Interviewer: The target is bacterial ribosomal RNA small subunit methyltransferase E.

Target sequence: MSRPPRFILAAPPSADGVATLSGGEMRHLRDVMRLRAGAELTVLAPDGVEYVAQVAGFEGNKAMLLISSKRPRKALPPLILAAAIIKGPRMDFLVEKAAELGATELWPVMCARGVVRSPGGERIARWRRLVEAATKQSLVPAKMEIRNPLSFADLVKTAPRDTLRVLCTPGGEPLGALARRAKPRSIMLVVGPEGDFERTELETAREEGFVAARLGPTRLRSETAALAALAIVGEALDEFGEGD

Starting minibinder: MEEEIKELLEGFDEVYDNYFNGDGPKKLDEKIKEMEKLIEKAKDFPGYQKLFQLFLEFLEYQKAKQ

The predicted pose of the binder on its target:
Amino acid sequence: MSRPPRFILAAPPSADGVATLSGGEMRHLRDVMRLRAGAELTVLAPDGVEYVAQVAGFEGNKAMLLISSKRPRKALPPLILAAAIIKGPRMDFLVEKAAELGATELWPVMCARGVVRSPGGERIARWRRLVEAATKQSLVPAKMEIRNPLSFADLVKTAPRDTLRVLCTPGGEPLGALARRAKPRSIMLVVGPEGDFERTELETAREEGFVAARLGPTRLRSETAALAALAIVGEALDEFGEGD
Amino acid sequence: MEEEIKELLEGFDEVYDNYFNGDGPKKLDEKIKEMEKLIEKAKDFPGYQKLFQLFLEFLEYQKAKQ
């Protein structure tokens, strides 16, 4: 019994079940694996979904594939990271690792004490490309969605009401304990800049039903706090029998 | 338990800071060794270990590009 060869798609299959391989993946399929029309293979899409497909044929520099089935995957529970925008390579690292840690959404937040103003469209497009690359490399089951940047006030107003909304601050209960006790089906983790939140930001969030939780150490850098929060919650939710 | 997690996260934060705000890709072997120690210390905390492993892989990728 042989396993079908495995290839990686640059884009999701079309709605009518067609996909293409080009470049190095196409050459690997044709020249190394020597697959012909009708050959079965597995493809991994950028959103982490695996498909069973067959080679339909070759057209120009592309191998044309027909999707025959979609492998079932376990849905990730909604895990929203709302993180203060930070500079340059540190934000790139945060974006990449948040995707790899299973965040389902990233909300870039402009906080009162943040050092970065609203990023332009090219920064946002860059972050979306980083997520796509991270999704391919890590094979997480879904691509993290990046929201347009928003103010802290807009975050508080638009945060989903059916989500456990957590403000990560030194004064709250331990985040892991909160997650294990609450057993949320959806959670939002809000992490501020290194200057922390303004008093008015904290008051507004509390009034809107956000709860405080702490990560353990008194001070972490903004991005390491964000990634630690994801790791803490991921560990806590696995321990509550998410199953396989 | 809370004290162990604190030490792990502070250690991670320090290596991270040394890379991004310190000497960057220099002394990558030292940073890699520190992350390997943290990963071993975190063996009873799989979520934290996953985070540390992702950063170790990032550092190893940076070293391979040199």
């Amino acid at each position: 019994m042989s396993r079908p060869p495995r290839f990686i798609l640059a884009a999701p299959p079309s709605a009518d079940g067609v996909a293409t391989l080009s470049g190095g993946e196409m050459r690997h399929l044709r020249d190394v694996m020597r697959l012909r029309a009708g050959a079965e293979l597995t493809v991994l899409a950028p959103d982490g979904v695996e498909y069973v497909a067959q080679v339909a044929g070759f057209e120009g520099n592309k191998a044309m594939l027909l999707i025959s089935s979609k492998r079932p995957r376990k849905a990730l529970p909604p895990l929203i990271l709302a993180a203060a925008i930070i500079k340059g390579p540190r934000m790139d690292f945060l974006v990449e690792k948040a995707a790899e840690l299973g965040a389902t959404e990233l909300w870039p937040v402009m906080c009162a004490r943040g050092v970065v103003r609203s990023p332009g469209g090219e920064r946002i497009a860059r972050w979306r490309r980083l997520v796509e690359a991270a999704t391919k490399q890590s094979l997480v089951p879904a691509k993290m969605e990046i929201r347009n940047p928003l103010s802290f006030a807009d975050l508080v107003k638009t945060a989903p009401r059916d989500t456990l909304r957590v403000l990560c601050t030194p004064g709250g209960e331990p985040l892991g304990a909160l997650a294990r006790r609450a057993k949320p089906r959806s959670i939002m983790l809000v992490v501020g800049p290194e200057g922390d939140f303004e008093r008015t930001e904290l008051e507004t969030a509390r009034e809107e039903g956000f709860v405080a939780a702490r990560l353990g150490p008194t001070r972490l850098r903004s991005e390491t706090a964000a990634l630690a929060a994801l790791a803490i919650v991921g560990e806590a939710l696995d321990e509550f029998g998410e199953g396989d | 338990m809370e004290e162990e997690i604190k030490e792990l996260l502070e250690g991670f934060d320090e290596v991270y800071d040394n890379y991004f705000n310190g000497d960057g890709p220099k002394k990558l072997d030292e940073k890699i060794k520190e992350m390997e120690k943290l990963i071993e210390k975190a063996k009873d905390f799989p979520g934290y270990q996953k985070l540390f492993q992702l950063f170790l892989e990032f550092l190893e990728y940076q070293k391979a590009k040199q």

Designer: All structures and binding changes here are computed predictions, not measurements.

Interviewer: What does binder Phe45 to Asn do? This loop residue only grazes the target's Glu235.

Designer: The substitution is predicted to be helpful, and the mutant becomes the parent, the design we build on. Asn45 has no lasting target contact, so the benefit may come from removing a bulky, poorly used ring.

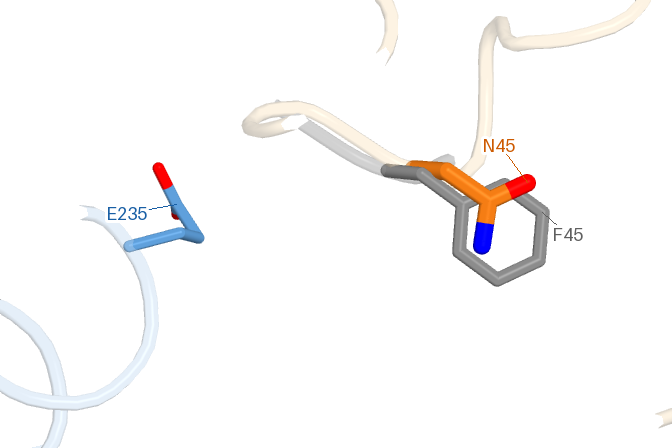
Binder Phe45 to Asn near target Glu235, with the old side chain gray, the new one orange and the target blue. Dashes in these pictures mark polar contacts in a single prediction; only those that persist from model to model count as bonds in the text.

Interviewer: And Tyr61 to Lys, in binder helix 3? The tyrosine has no consistent target partner.

Designer: This is predicted to be helpful too, and Lys61 joins the parent. The lysine also lacks a steady partner. Binder Tyr48 gains contact with target Ala228, but the contacts offer no clear explanation.

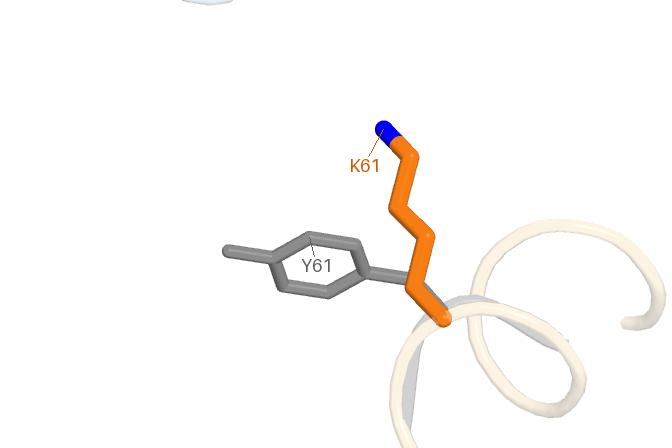
Binder Tyr61 to Lys, with no target residue close enough to draw.

Interviewer: In binder helix 1, Phe12 rests against target Thr224. How does Phe12 to Leu fare?

Designer: It is predicted to be very harmful, so Phe12 stays. Leucine still reaches Thr224, but losses elsewhere include the salt bridge from binder Asp13 to target Arg221 and the contact between binder Tyr48 and target Ala228. An aromatic ring may be needed to seat the helix.

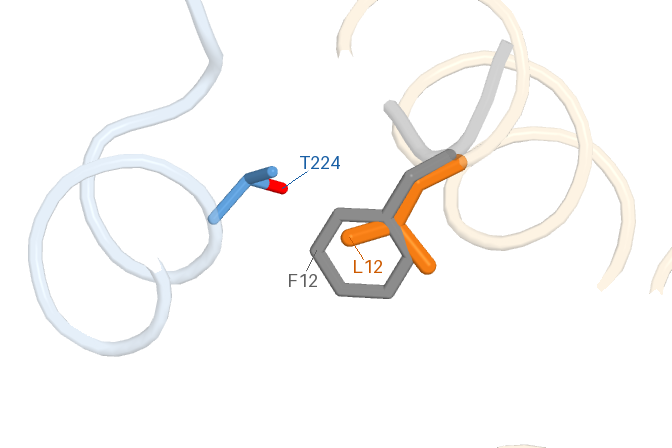
Binder Phe12 to Leu beside target Thr224.

Interviewer: What about Lys50 to Arg, where binder helix 3 meets target Leu101?

Designer: That one is predicted to be harmless, without a gain, so the parent keeps lysine. Arginine only brushes target Glu100 and Leu101. It preserves the positive charge and apparently adds nothing useful.

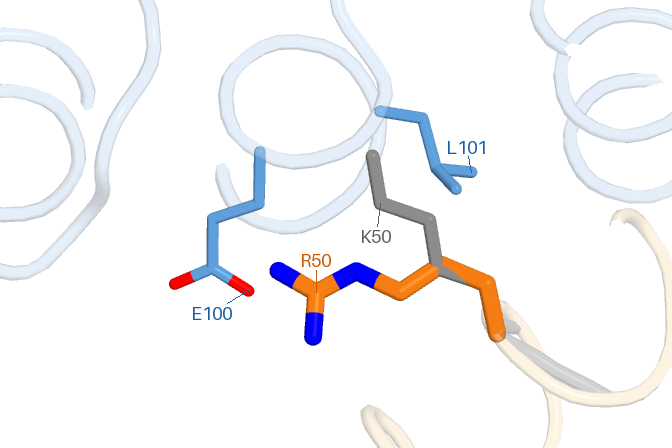
Binder Lys50 to Arg with target Glu100 and Leu101.

Interviewer: On the same helix, Tyr48 touches target Ala228 and Ile232. What happens with Tyr48 to Leu?

Designer: Leucine is predicted to be helpful and is carried forward. It touches Ile232, while binder Leu9 gains contact with Ala228 and the backbone of binder Gly47 hydrogen-bonds to target Glu235. A smaller, aliphatic side chain probably lets the binder settle better against this nonpolar patch.

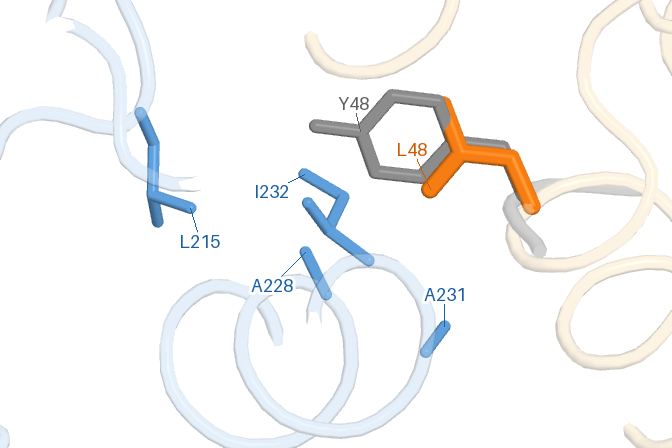
Binder Tyr48 to Leu among target Leu215, Ala228, Ala231 and Ile232.

Interviewer: Back in the binder's loop, Asn45 now skims target Glu235. And Asn45 to Leu?

Designer: The change is predicted to be neutral, and Asn45 remains. Leucine skims Glu235 too, and binder Lys6 picks up target Gly216. Since polar and nonpolar replacements do equally well, the earlier gain likely reflects losing phenylalanine.

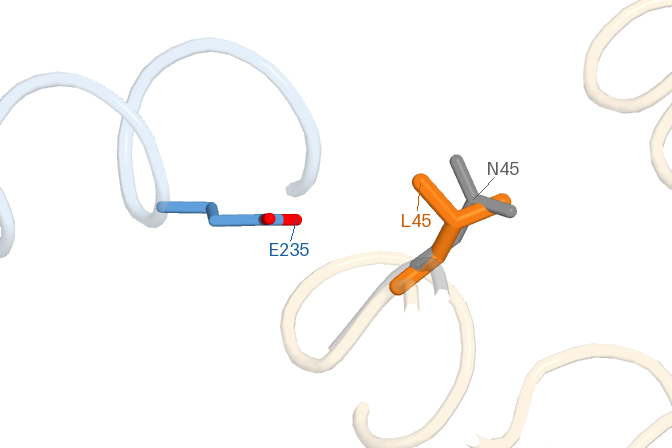
Binder Asn45 to Leu near target Glu235.

Interviewer: Leu9, in binder helix 1, lies against target Leu220 and Ala228. What comes of Leu9 to Ile?

Designer: It is predicted to be harmless, leaving the parent unchanged. Isoleucine keeps those partners and adds target Leu215 and Pro217. Either side chain seems to cover this hydrophobic surface adequately, so touching more residues need not improve a design.

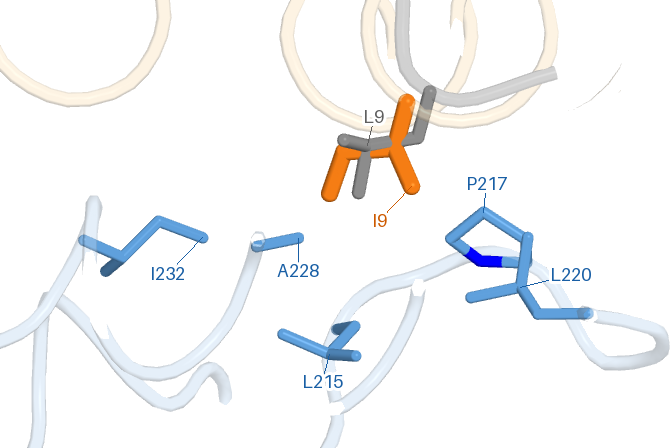
Binder Leu9 to Ile amid target Leu215, Pro217, Leu220, Ala228 and Ile232.

Interviewer: A turn along, binder Asp13 touches target Leu220 and hydrogen-bonds to the target's Thr224 and Arg221 backbone. What about Asp13 to Met?

Designer: This mutant is predicted to be harmful and is set aside. Methionine contacts target Arg219 and Leu220, but the hydrogen bonds disappear. Nonpolar contact probably cannot replace a short carboxylate that satisfies the target's backbone and hydroxyl groups.

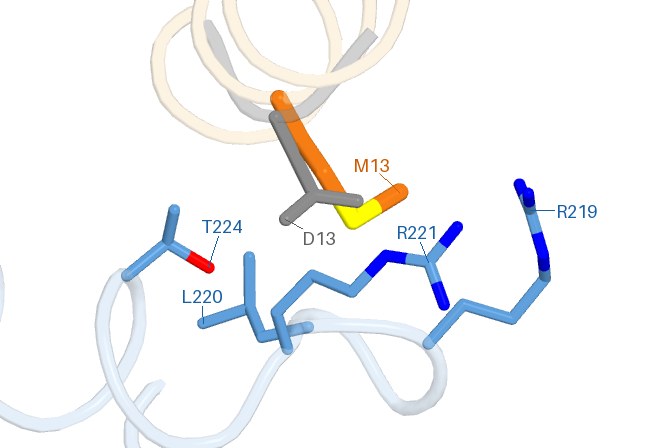
Binder Asp13 to Met with target Arg219, Leu220, Arg221 and Thr224.

Interviewer: And Phe20 to Leu? That ring on binder helix 1 meets target Pro89, Arg90 and Phe93.

Designer: Here the swap is predicted to be harmless, though Phe20 is retained. Leucine keeps Arg90 and trades the others for target Arg221, which binder Asp17 stops leaning against. This site appears to accommodate different hydrophobic shapes.

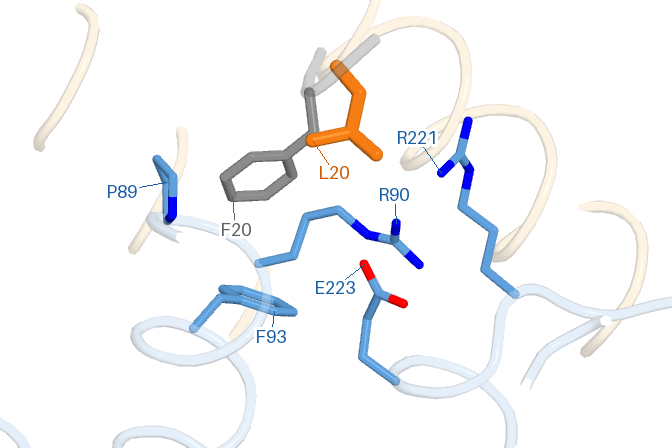
Binder Phe20 to Leu among target Pro89, Arg90, Phe93, Arg221 and Glu223.

Interviewer: In the parent, Asp17 on that helix forms a salt bridge with target Arg221. How does Asp17 to Ala do?

Designer: Alanine is predicted to be neutral, so the parent stands. It still touches Arg221, without the salt bridge. That charge pair may be worth little because water competes for both partners.

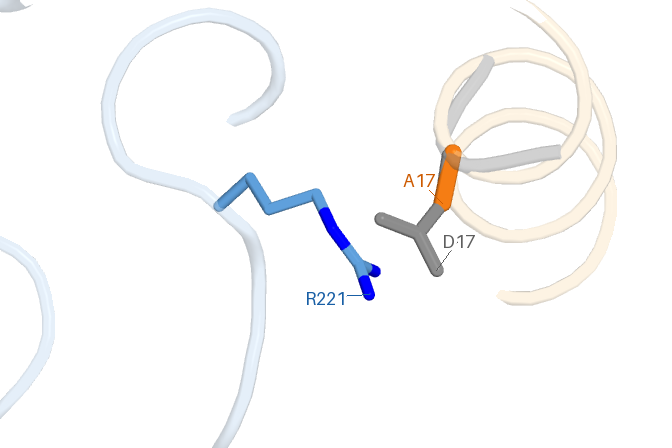
Binder Asp17 to Ala beside target Arg221.

Interviewer: Returning to the binder residue against target Thr224, what does Phe12 to Tyr do?

Designer: It is predicted to be harmless, but is not adopted. Tyrosine keeps the Thr224 contact, and binder Lys61 gains a hydrogen bond to target Gln137. Taken with the leucine mutant, this suggests that the ring matters and an added hydroxyl is tolerated.

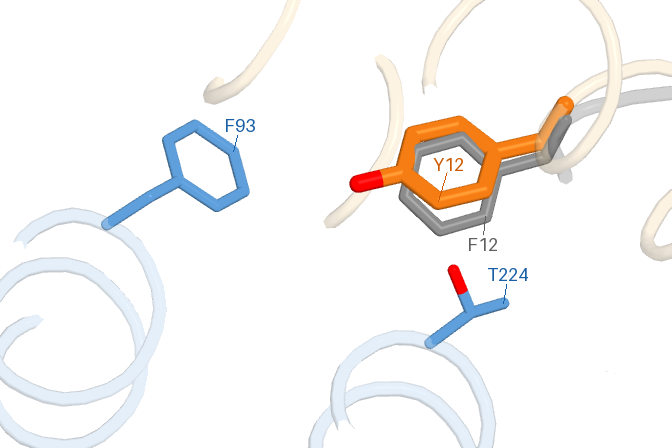
Binder Phe12 to Tyr with target Phe93 and Thr224.

Interviewer: Gly47, early in binder helix 3, hydrogen-bonds through its backbone to target Glu235. What about Gly47 to Thr?

Designer: Threonine is predicted to be severely harmful, so glycine stays. The new residue touches target Ala231, Ile232 and Glu235, but the hydrogen bond goes. Binder Pro46, Leu48 and Leu51 also lose Glu235, Ile232 and Ala231, respectively. The branched side chain probably wedges apart helices that glycine lets sit close.

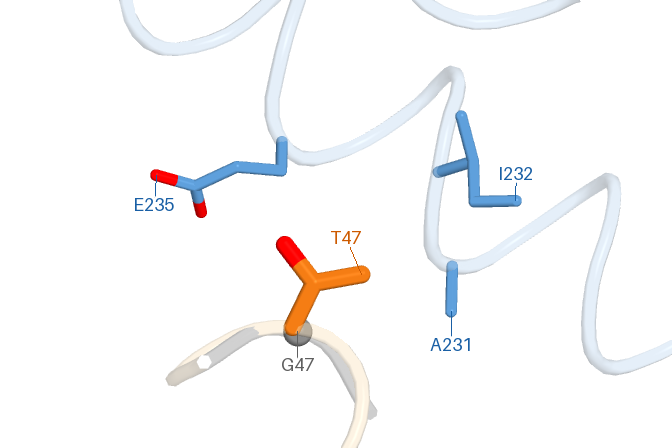
Binder Gly47 to Thr near target Ala231, Ile232 and Glu235, with the old binder overlaid on the new pose.

Interviewer: And binder Lys50 to Leu, at the contact with target Leu101?

Designer: This substitution is predicted to be neutral, and lysine remains. Leucine maintains the Leu101 contact, which suggests that the positive charge is dispensable.

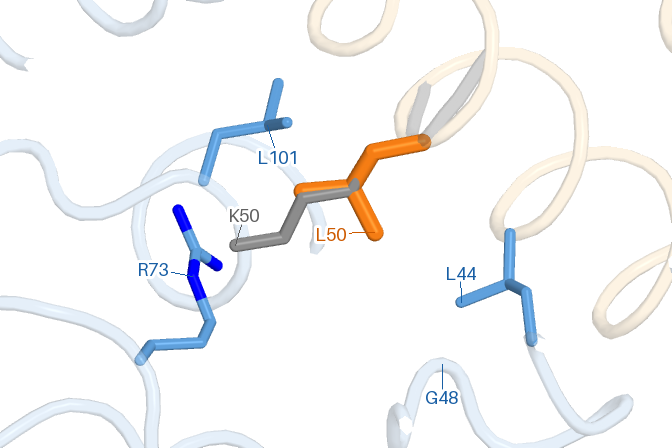
Binder Lys50 to Leu near target Leu44, Gly48, Arg73 and Leu101, with the old binder overlaid on the new pose.

Interviewer: Binder Leu48 sits against target Ile232. How does Leu48 to Ile compare?

Designer: Isoleucine is predicted to be harmless, with no advantage to carry forward. It also meets Ile232. Both aliphatic shapes seem to suit this spot better than the original tyrosine.

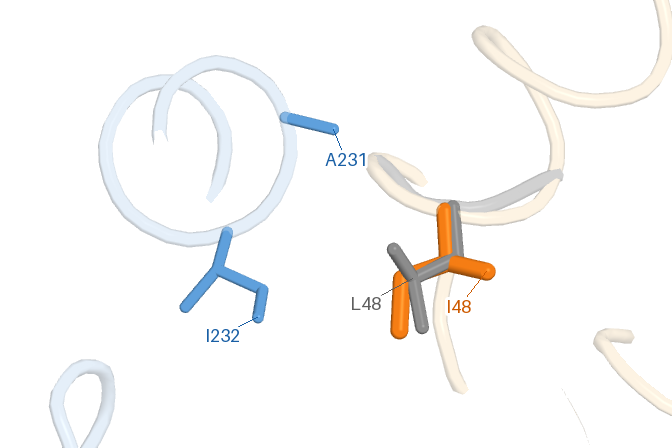
Binder Leu48 to Ile beside target Ala231 and Ile232, with the old binder overlaid on the new pose.

Interviewer: Pro46 begins binder helix 3 and touches target Glu235. What follows from Pro46 to Ala?

Designer: The effect is predicted to be neutral, so proline is kept. Alanine's backbone hydrogen-bonds to Glu235, plausibly through the amide hydrogen that proline lacks. Binder Leu48 and Leu51 lose target Ile232 and Ala228, respectively, which may offset that bond.

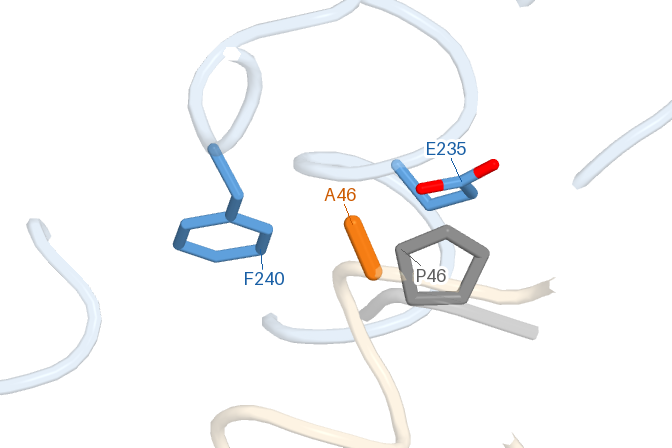
Binder Pro46 to Ala with target Glu235 and Phe240.

Interviewer: What about Glu10 to Val, in binder helix 1? The glutamate makes no persistent target contact.

Designer: It is predicted to be harmless, and the parent is unchanged. Valine reaches target Pro217, but this small nonpolar contact is probably too peripheral to matter.

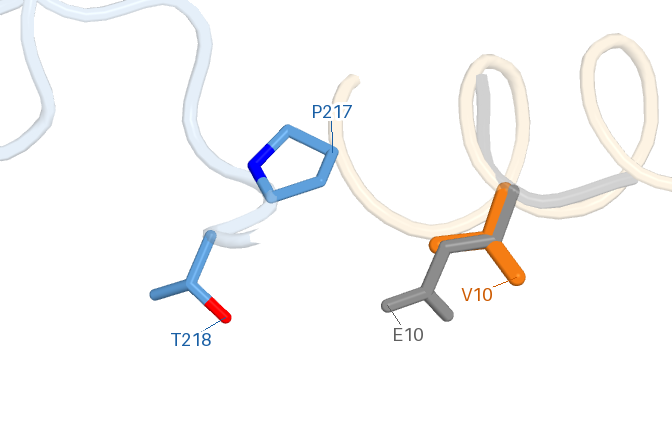
Binder Glu10 to Val near target Pro217 and Thr218.

Interviewer: Which design comes out best overall?

Designer: The one combining Phe45 to Asn, Tyr61 to Lys and Tyr48 to Leu. It is predicted to bind far better than the start, with a confidently modelled interface.

Its sequence: MEEEIKELLEGFDEVYDNYFNGDGPKKLDEKIKEMEKLIEKAKDNPGLQKLFQLFLEFLEKQKAKQ

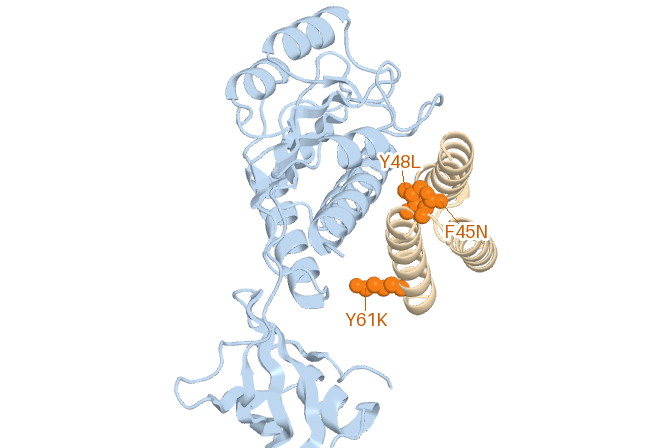
The final complex, with the target pale blue, the binder pale orange and side chains differing from the start as orange spheres.

Interviewer: So what does this target want from a binder?

Designer: The predictions favor two helices presenting a largely hydrophobic face with well-placed hydrogen bonds. On binder helix 1, that means an aromatic ring at 12 against target Thr224, and aspartate at 13 bonding to the target's Thr224 and Arg221 backbone. Binder position 9 accepts leucine or isoleucine, and 20 accepts phenylalanine or leucine.

On binder helix 3, they favor glycine at 47 beside target Glu235, and leucine or isoleucine at 48 against target Ile232. Lysine is preferred to tyrosine at binder position 61, while the charges at 17 and 50 appear optional. Binder Tyr16, Phe55 and Phe58 gather around target Phe93, and binder Leu51 and Leu54 add nonpolar contact, though no mutant tests them.

The choices to avoid in the binder, according to the predictions, are leucine at 12, methionine at 13, threonine at 47, and bulky aromatic rings at 45 and 48.